A tryptophan in one of the target's helices lies at the heart of this binding site, with a tyrosine one turn away and aliphatic side chains around it. The target is a putative IS4/5 family transposase from Burkholderiaceae, or possibly one domain of it.

Target sequence: MPTLPLSDDAWSQVRHLFPYSDARRFGRASRDPREVLNAVLWVVTQHERWQHLPADYPPSQTCYIKWLQWTRAGIMSEALLLLDLYSETEQQLERQLEEEQTA

Starting minibinder, 92 residues: SLRARARVFLLRLAVFTLEDYLSWVLRNRDRIGFRDDPDLDPNDPAARAMRRIFEAPSQEEAERVAREHLEEIRRGLREAEEALAEEERRAQ

Computed backbone of the complex, before any changes:
């Protein structure tokens, strides 16, 4: 399982899903999608809250909005599968939901 | 497919955590403001919802917009669940 921040190897497995080109980056202040993905994975795989995102990461508003965008486009599901993170993350959510039901 | 299941899971996670995050946003909207980010499409539905929450003229209106945003995510979850169910019917 990859650690955070993602290694160069882990990022290389998923970078094709994030379609920023250098041409658009040079025209505007483009945010590196790798940094946003690191923040998103910190929240998703550590079961943290968006408001607790460390200050070293991009702003939580940006990361939350990009996560929803990527999830709706199917990009996040592909990324979790390629990084082999889906099964562990699903198990944690199921445990949390079961605890709420029995509480 | 595994991809369809993962999509449903991610939308469930979004619903599960969203009330807490939006509650925090509502408590802090005067302090932090909407962050205009050149990487965000200003027409993106989530970006518009967040901007409307921060720019609302009253707390009551901000809360209404937040509820609409949450319901929009819940609708997306229902659509993903329907798509998964249809896929599974075709697979028998």
């Amino acid at each position: 399982m990859p650690t955070l921040p993602l290694s160069d190897d882990a990022w290389s497995q998923v970078r094709h899903l994030f379609p920023y080109s250098d041409a658009r980056r040079f025209g505007r202040a483009s945010r590196d999608p790798r940094e946003v993905l690191n923040a998103v994975l910190w929240v998703v795989t550590q079961h943290e809250r968006w408001q607790h995102l460390p200050a070293d990461y991009p702003p939580s508003q940006t990361c939350y909005i990009k996560w929803l965008q990527w999830t709706r486009a199917g990009i996040m599901s592909e990324a979790l599968l390629l990084l082999d993170l889906y099964s562990e993350t699903e198990q944690q959510l199921e445990r949390q939901l079961e605890e709420e039901q029995t509480a | 497919s595994l991809r369809a299941r993962a999509r449903v899971f991610l939308l469930r996670l979004a619903v599960f955590t969203l009330e807490d995050y939006l509650s925090w946003v509502l408590r802090n909207r005067d302090r932090i403001g909407f962050r205009d980010d050149p990487d965000l499409d200003p027409n993106d539905p989530a970006a518009r919802a967040m901007r409307r929450i921060f720019e609302a003229p009253s707390q009551e209106e901000a809360e209404r917009v937040a509820r609409e945003h949450l319901e929009e995510i819940r609708r997306g979850l229902r659509e993903a669940e329907e798509a998964l169910a249809e896929e599974e019917r075709r697979a028998q």

The binder's first helix crosses that tryptophan, W67, and its neighbour Y64, while a long loop and two further helices meet the target mainly between P59 and L68. Every structure and outcome here reflects how a prediction model sees the interface, and none comes from an experiment. Each variant makes one change to the template, the best binder design so far.

## Variant 1: A47K

A47, in the binder's second helix, rests against target I65. With lysine there, the design is a better predicted binder, and K47 enters the template. It still touches I65 and forms no salt bridge, while binder Y21 gains a hydrogen bond to target S60. Lysine's long hydrocarbon stem may cover I65 better, though the contacts do not settle the reason.

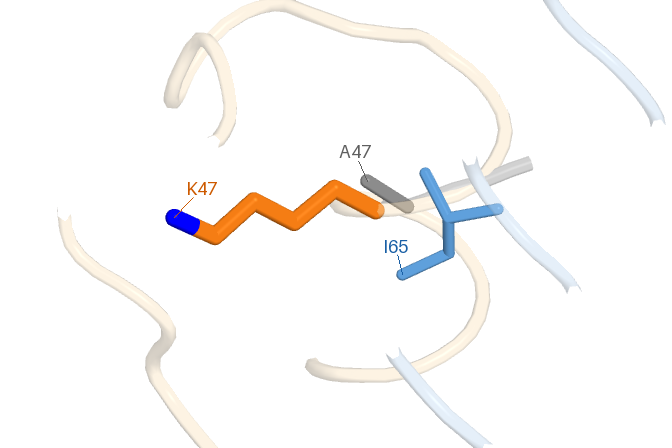
A47K beside target I65, with the old side chain gray, the new one orange and the target's residues blue. Only one of the repeated predictions is pictured each time, with dashes for its possible hydrogen bonds; a bond that most other predictions lack is treated as absent in the text.

## Variant 2: L10I

Isoleucine replaces L10, which projects from the first helix toward target M76, S77 and L80. The modelled interface holds steady, so leucine stays. I10 reaches target W67 and T71 but gives up S77, apparently an even trade between side chains of equal size.

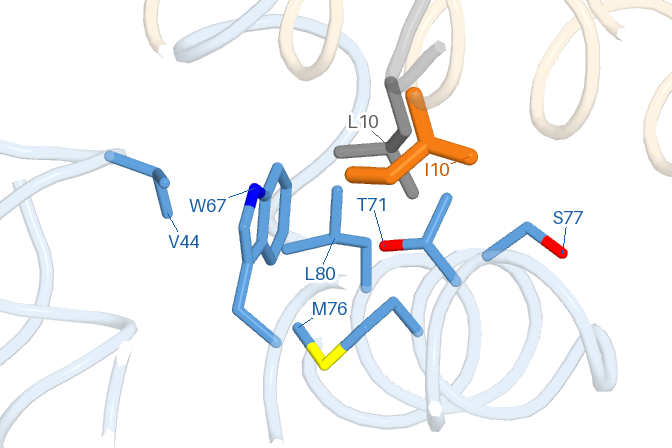
L10I among target V44, W67, T71, M76, S77 and L80.

## Variant 3: L11Y

The neighbouring binder residue, L11, leans on target T71 and here becomes tyrosine. The modelled interface improves, and the template takes Y11. The ring keeps the T71 contact, while target R72 gains a salt bridge with binder D44 and a contact with binder P45. The larger side chain may help position R72, so the benefit could be indirect.

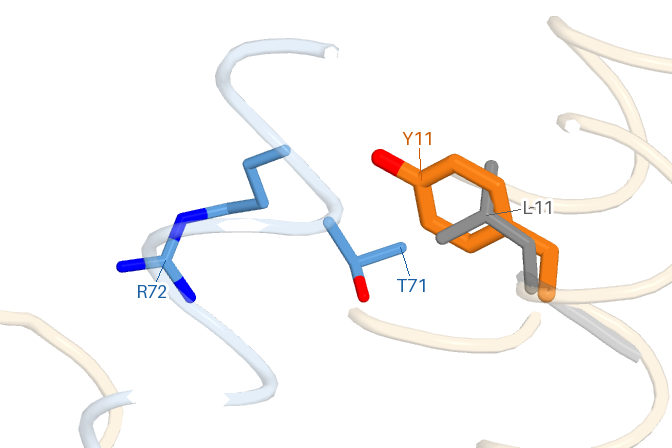
L11Y with target T71 and R72.

## Variant 4: A6V

This change enlarges A6, a first-helix residue lying against target S77 and Y86. Predicted binding is about the same, and alanine remains. Valine also reaches target L81, but its weaker preference for helices may offset the extra packing.

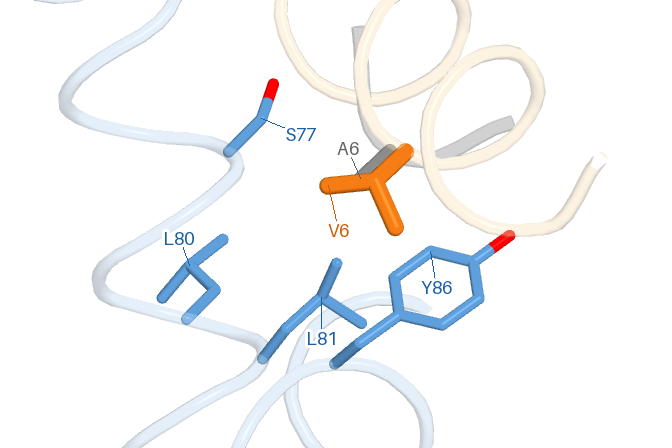
A6V near target S77, L80, L81 and Y86.

## Variant 5: R3W

Near the binder's N terminus, R3 forms a salt bridge with target E78. Substituting tryptophan leaves the modelled interface no better or worse, and the template keeps arginine. The indole spreads over target G74, S77, E78 and L81, so buried surface plausibly compensates for the lost charge pair.

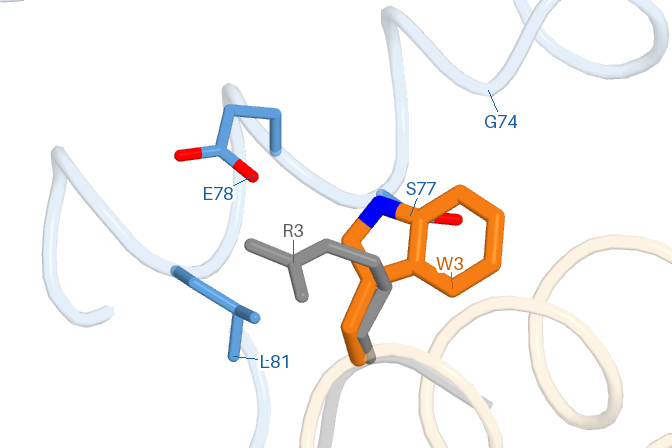
R3W with target G74, S77, E78 and L81.

## Variant 6: R35Q

Binder loop residue R35 touches target P59 and Q61 and makes a backbone hydrogen bond to Q61. The glutamine variant is a comparable predicted binder and is not adopted. It loses P59 but retains both kinds of interaction with Q61, suggesting that the main chain matters more here than the charge.

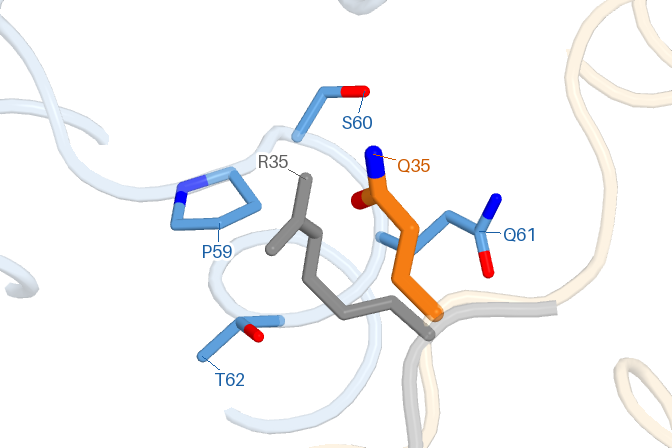
R35Q alongside target P59, S60, Q61 and T62.

## Variant 7: A14F

Phenylalanine takes the place of A14, whose methyl group meets target W67 from the first helix. The modelled interface deteriorates, so alanine stays. F14 touches target Y64, W67 and L68, but binder D44 and P45 lose their hold on target R72, which pairs with binder E72 instead. The ring probably crowds a close fit and shifts its surroundings: touching more of the target need not mean fitting better.

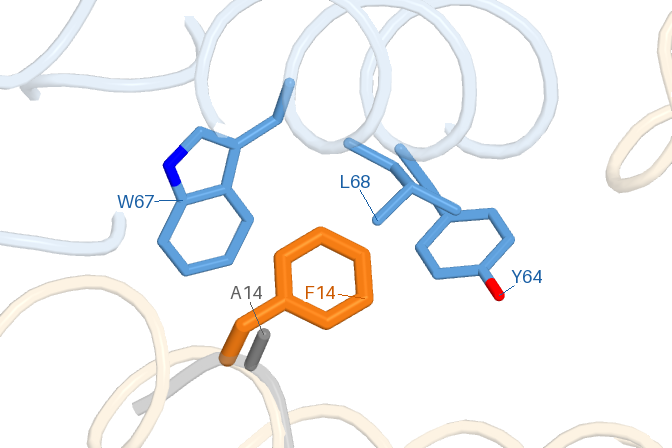
A14F facing target Y64, W67 and L68.

## Variant 8: L40T

In the binder's loop, L40 nestles among target T62, I65 and K66. Threonine makes little difference to predicted binding, and leucine is retained. T40 has the same partners; binder D39 gains a salt bridge to target K66, while binder A46 leaves I65. Polar gains may balance the reduced hydrophobic cover.

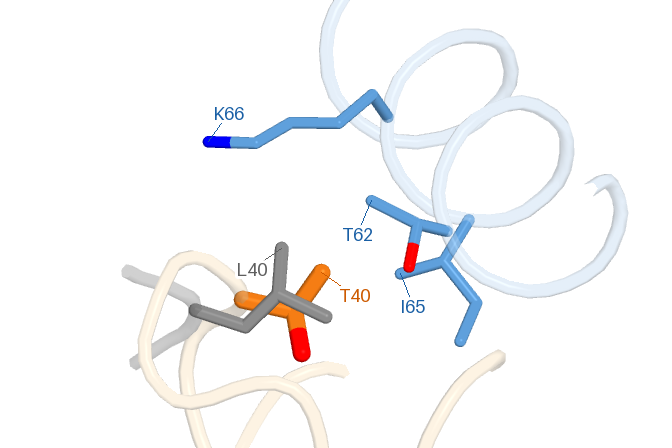
L40T beside target T62, I65 and K66.

## Variant 9: R3Y

Binder R3, still paired with target E78, now becomes tyrosine. The result is an equivalent predicted binder, leaving the template unaltered. Y3 lies against target S77 and E78. As with tryptophan, ring packing seems able to stand in for the salt bridge.

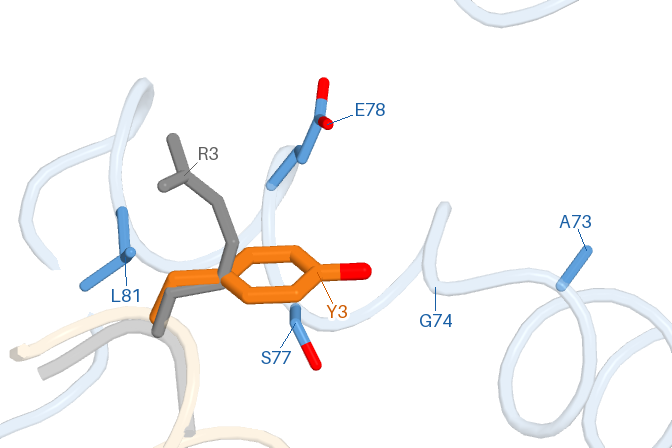
R3Y with target A73, G74, S77, E78 and L81.

## Variant 10: L10F

Here phenylalanine replaces binder L10 against target M76, S77 and L80. This variant is a poorer predicted binder and is set aside. F10 keeps M76 and L80 but loses S77, and binder R7 no longer hydrogen-bonds to the backbone of target T71. Since isoleucine is tolerated, the pocket probably suits a compact aliphatic group better than a broad, rigid ring.

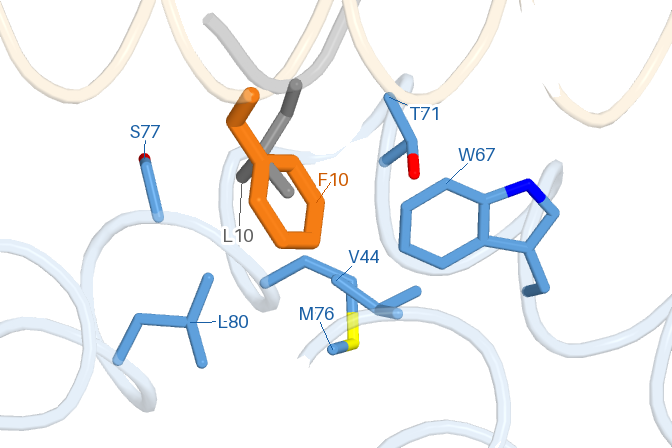
L10F among target V44, W67, T71, M76, S77 and L80.

## Variant 11: D39H

Binder loop residue D39 contacts target S30 and R31 and hydrogen-bonds to the R31 backbone. With histidine, the modelled interface is about as good, and aspartate stays. H39 touches target A29 and R31 and bonds to the A29 backbone, so one polar link apparently substitutes for another.

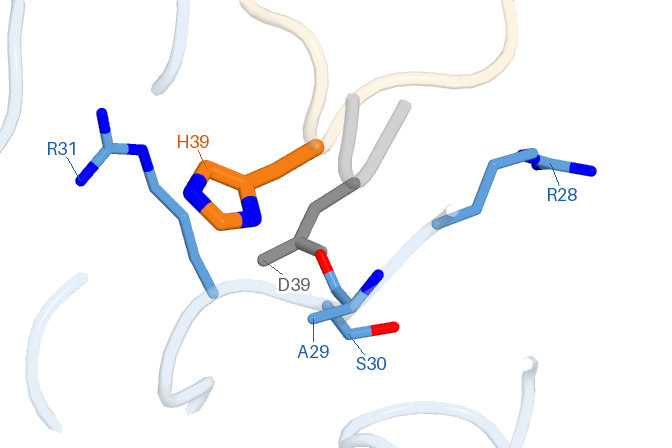
D39H next to target R28, A29, S30 and R31.

## Variant 12: D39Y

The same aspartate, beside target S30 and R31, is changed to tyrosine. Predicted binding stays level, and the change is not kept. Y39 gives up the backbone hydrogen bond and lies against target R31, V36 and K66. This part of the interface seems to accept several chemistries.

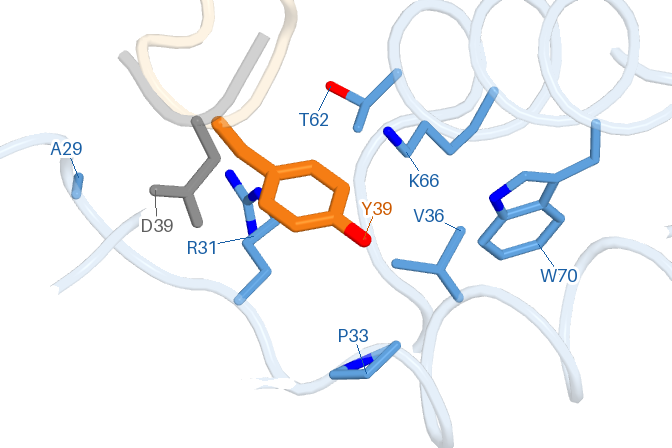
D39Y with target A29, R31, P33, V36, T62, K66 and W70.

## Variant 13: L18G

L18, in the first helix, presses against target Y64; glycine removes its side chain altogether. The variant is a better predicted binder and becomes the template. G18 hardly reaches Y64, but binder L10 now meets target W67, binder T17 hydrogen-bonds to target W50, and binder Y21 exchanges its hydrogen bond with target S60 for packing. Glycine usually destabilizes helices, so the gain suggests that removing bulk lets this helix settle more closely on the target.

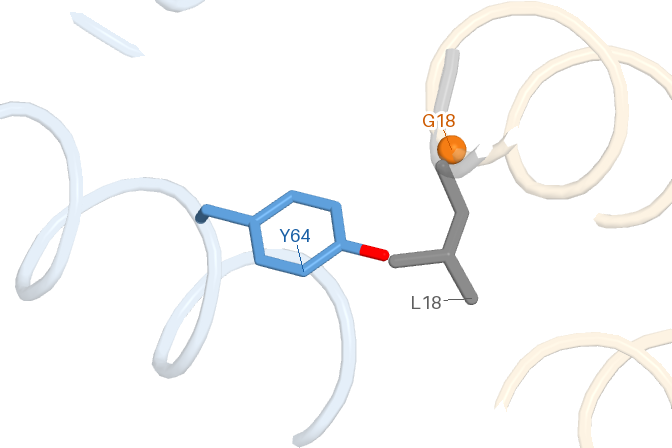
L18G opposite target Y64.

## Variant 14: F16D

Aspartate replaces F16, a first-helix residue touching target L97. The modelled interface fares much the same, and phenylalanine remains. D16 has no consistent contact with the target, which suggests that the ring contributes little at this edge of the site.

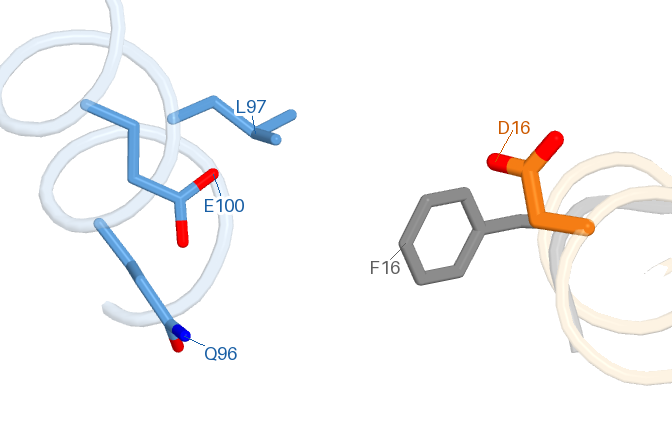
F16D near target Q96, L97 and E100.

## Variant 15: Y11F

This change removes the hydroxyl from binder Y11, which sits against target T71. The variant is neither a better nor a poorer predicted binder, so tyrosine stays. F11 touches target T71 and R72, while binder P45 loses R72. Tyrosine's advantage over leucine therefore probably comes from its ring.

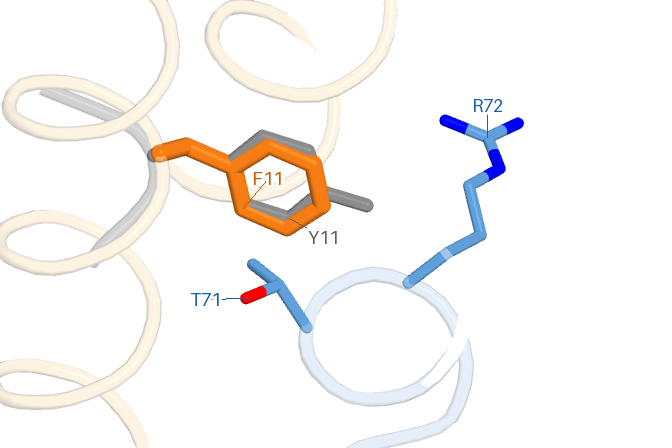
Y11F with target T71 and R72.

## Variant 16: R35V

Valine is tried at binder R35, beside target P59 and Q61. Predicted binding is essentially unchanged, and the template keeps arginine. V35 preserves those contacts and the backbone hydrogen bond to Q61. Together with the glutamine variant, this points to a role played largely by the main chain.

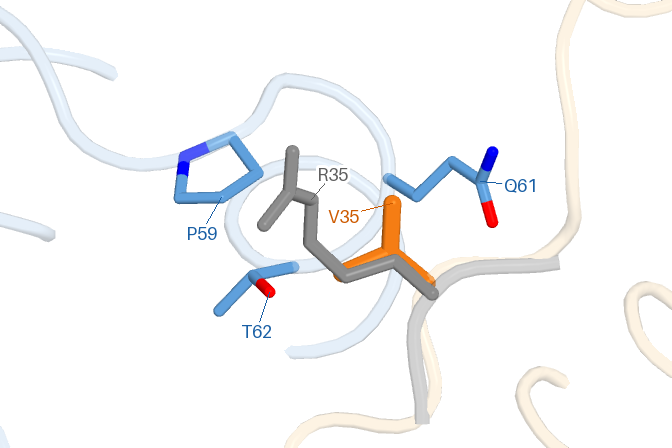
R35V alongside target P59, Q61 and T62.

## Variant 17: L10I

Isoleucine is tested again at binder L10, which in the current template touches target W67, M76, S77 and L80. The modelled interface is on a par with the template's, and leucine stays. I10 keeps those partners and adds target T71, while binder R7 loses its hydrogen bond to the T71 backbone. Gains and losses appear to cancel.

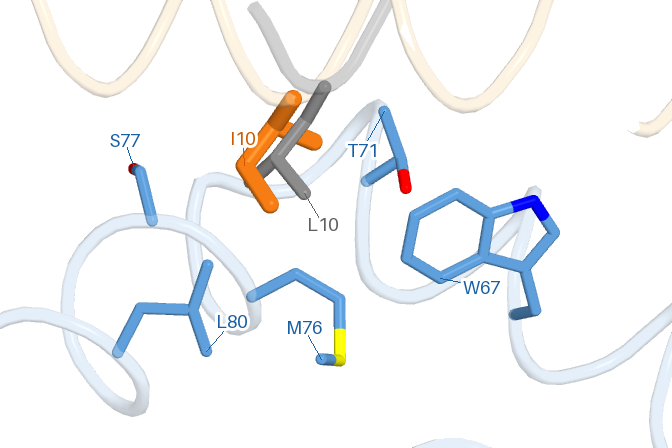
L10I among target W67, T71, M76, S77 and L80.

## The design and its interface

The best design carries A47K, L11Y and L18G. It is a far better predicted binder than the start, and its interface is modelled with confidence.

Final sequence: SLRARARVFLYRLAVFTGEDYLSWVLRNRDRIGFRDDPDLDPNDPAKRAMRRIFEAPSQEEAERVAREHLEEIRRGLREAEEALAEEERRAQ

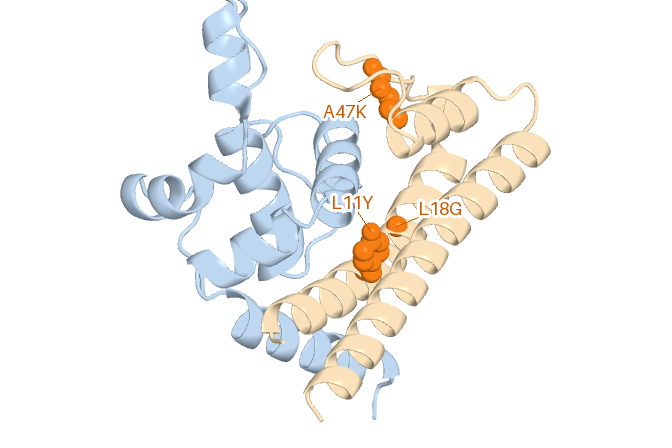
The whole final complex, with the target pale blue, the binder pale orange and the side chains that differ from the start as orange spheres.

The predictions favor a first helix that fits closely over target W67 and its hydrophobic neighbours, using binder L10, L13 and A14, with F9 extending the cover to target Y86 and L93. They favor leucine or isoleucine at position 10, an aromatic ring at 11, a small residue at 14, glycine over leucine at 18 and, in the second helix, lysine over alanine at 47.

Polar links surround this core in the model, though these binder residues are never varied: T17 pairs with target W50, D20 with R49 and Q51, D37 with R31 and T62, D44 with R72, and H69 with Y64. Binder positions 3, 6, 16, 35, 39 and 40 tolerate the substitutions tried without predicted gain. What the predictions advise against is bulk where the first helix approaches the core, above all phenylalanine at 10 or 14.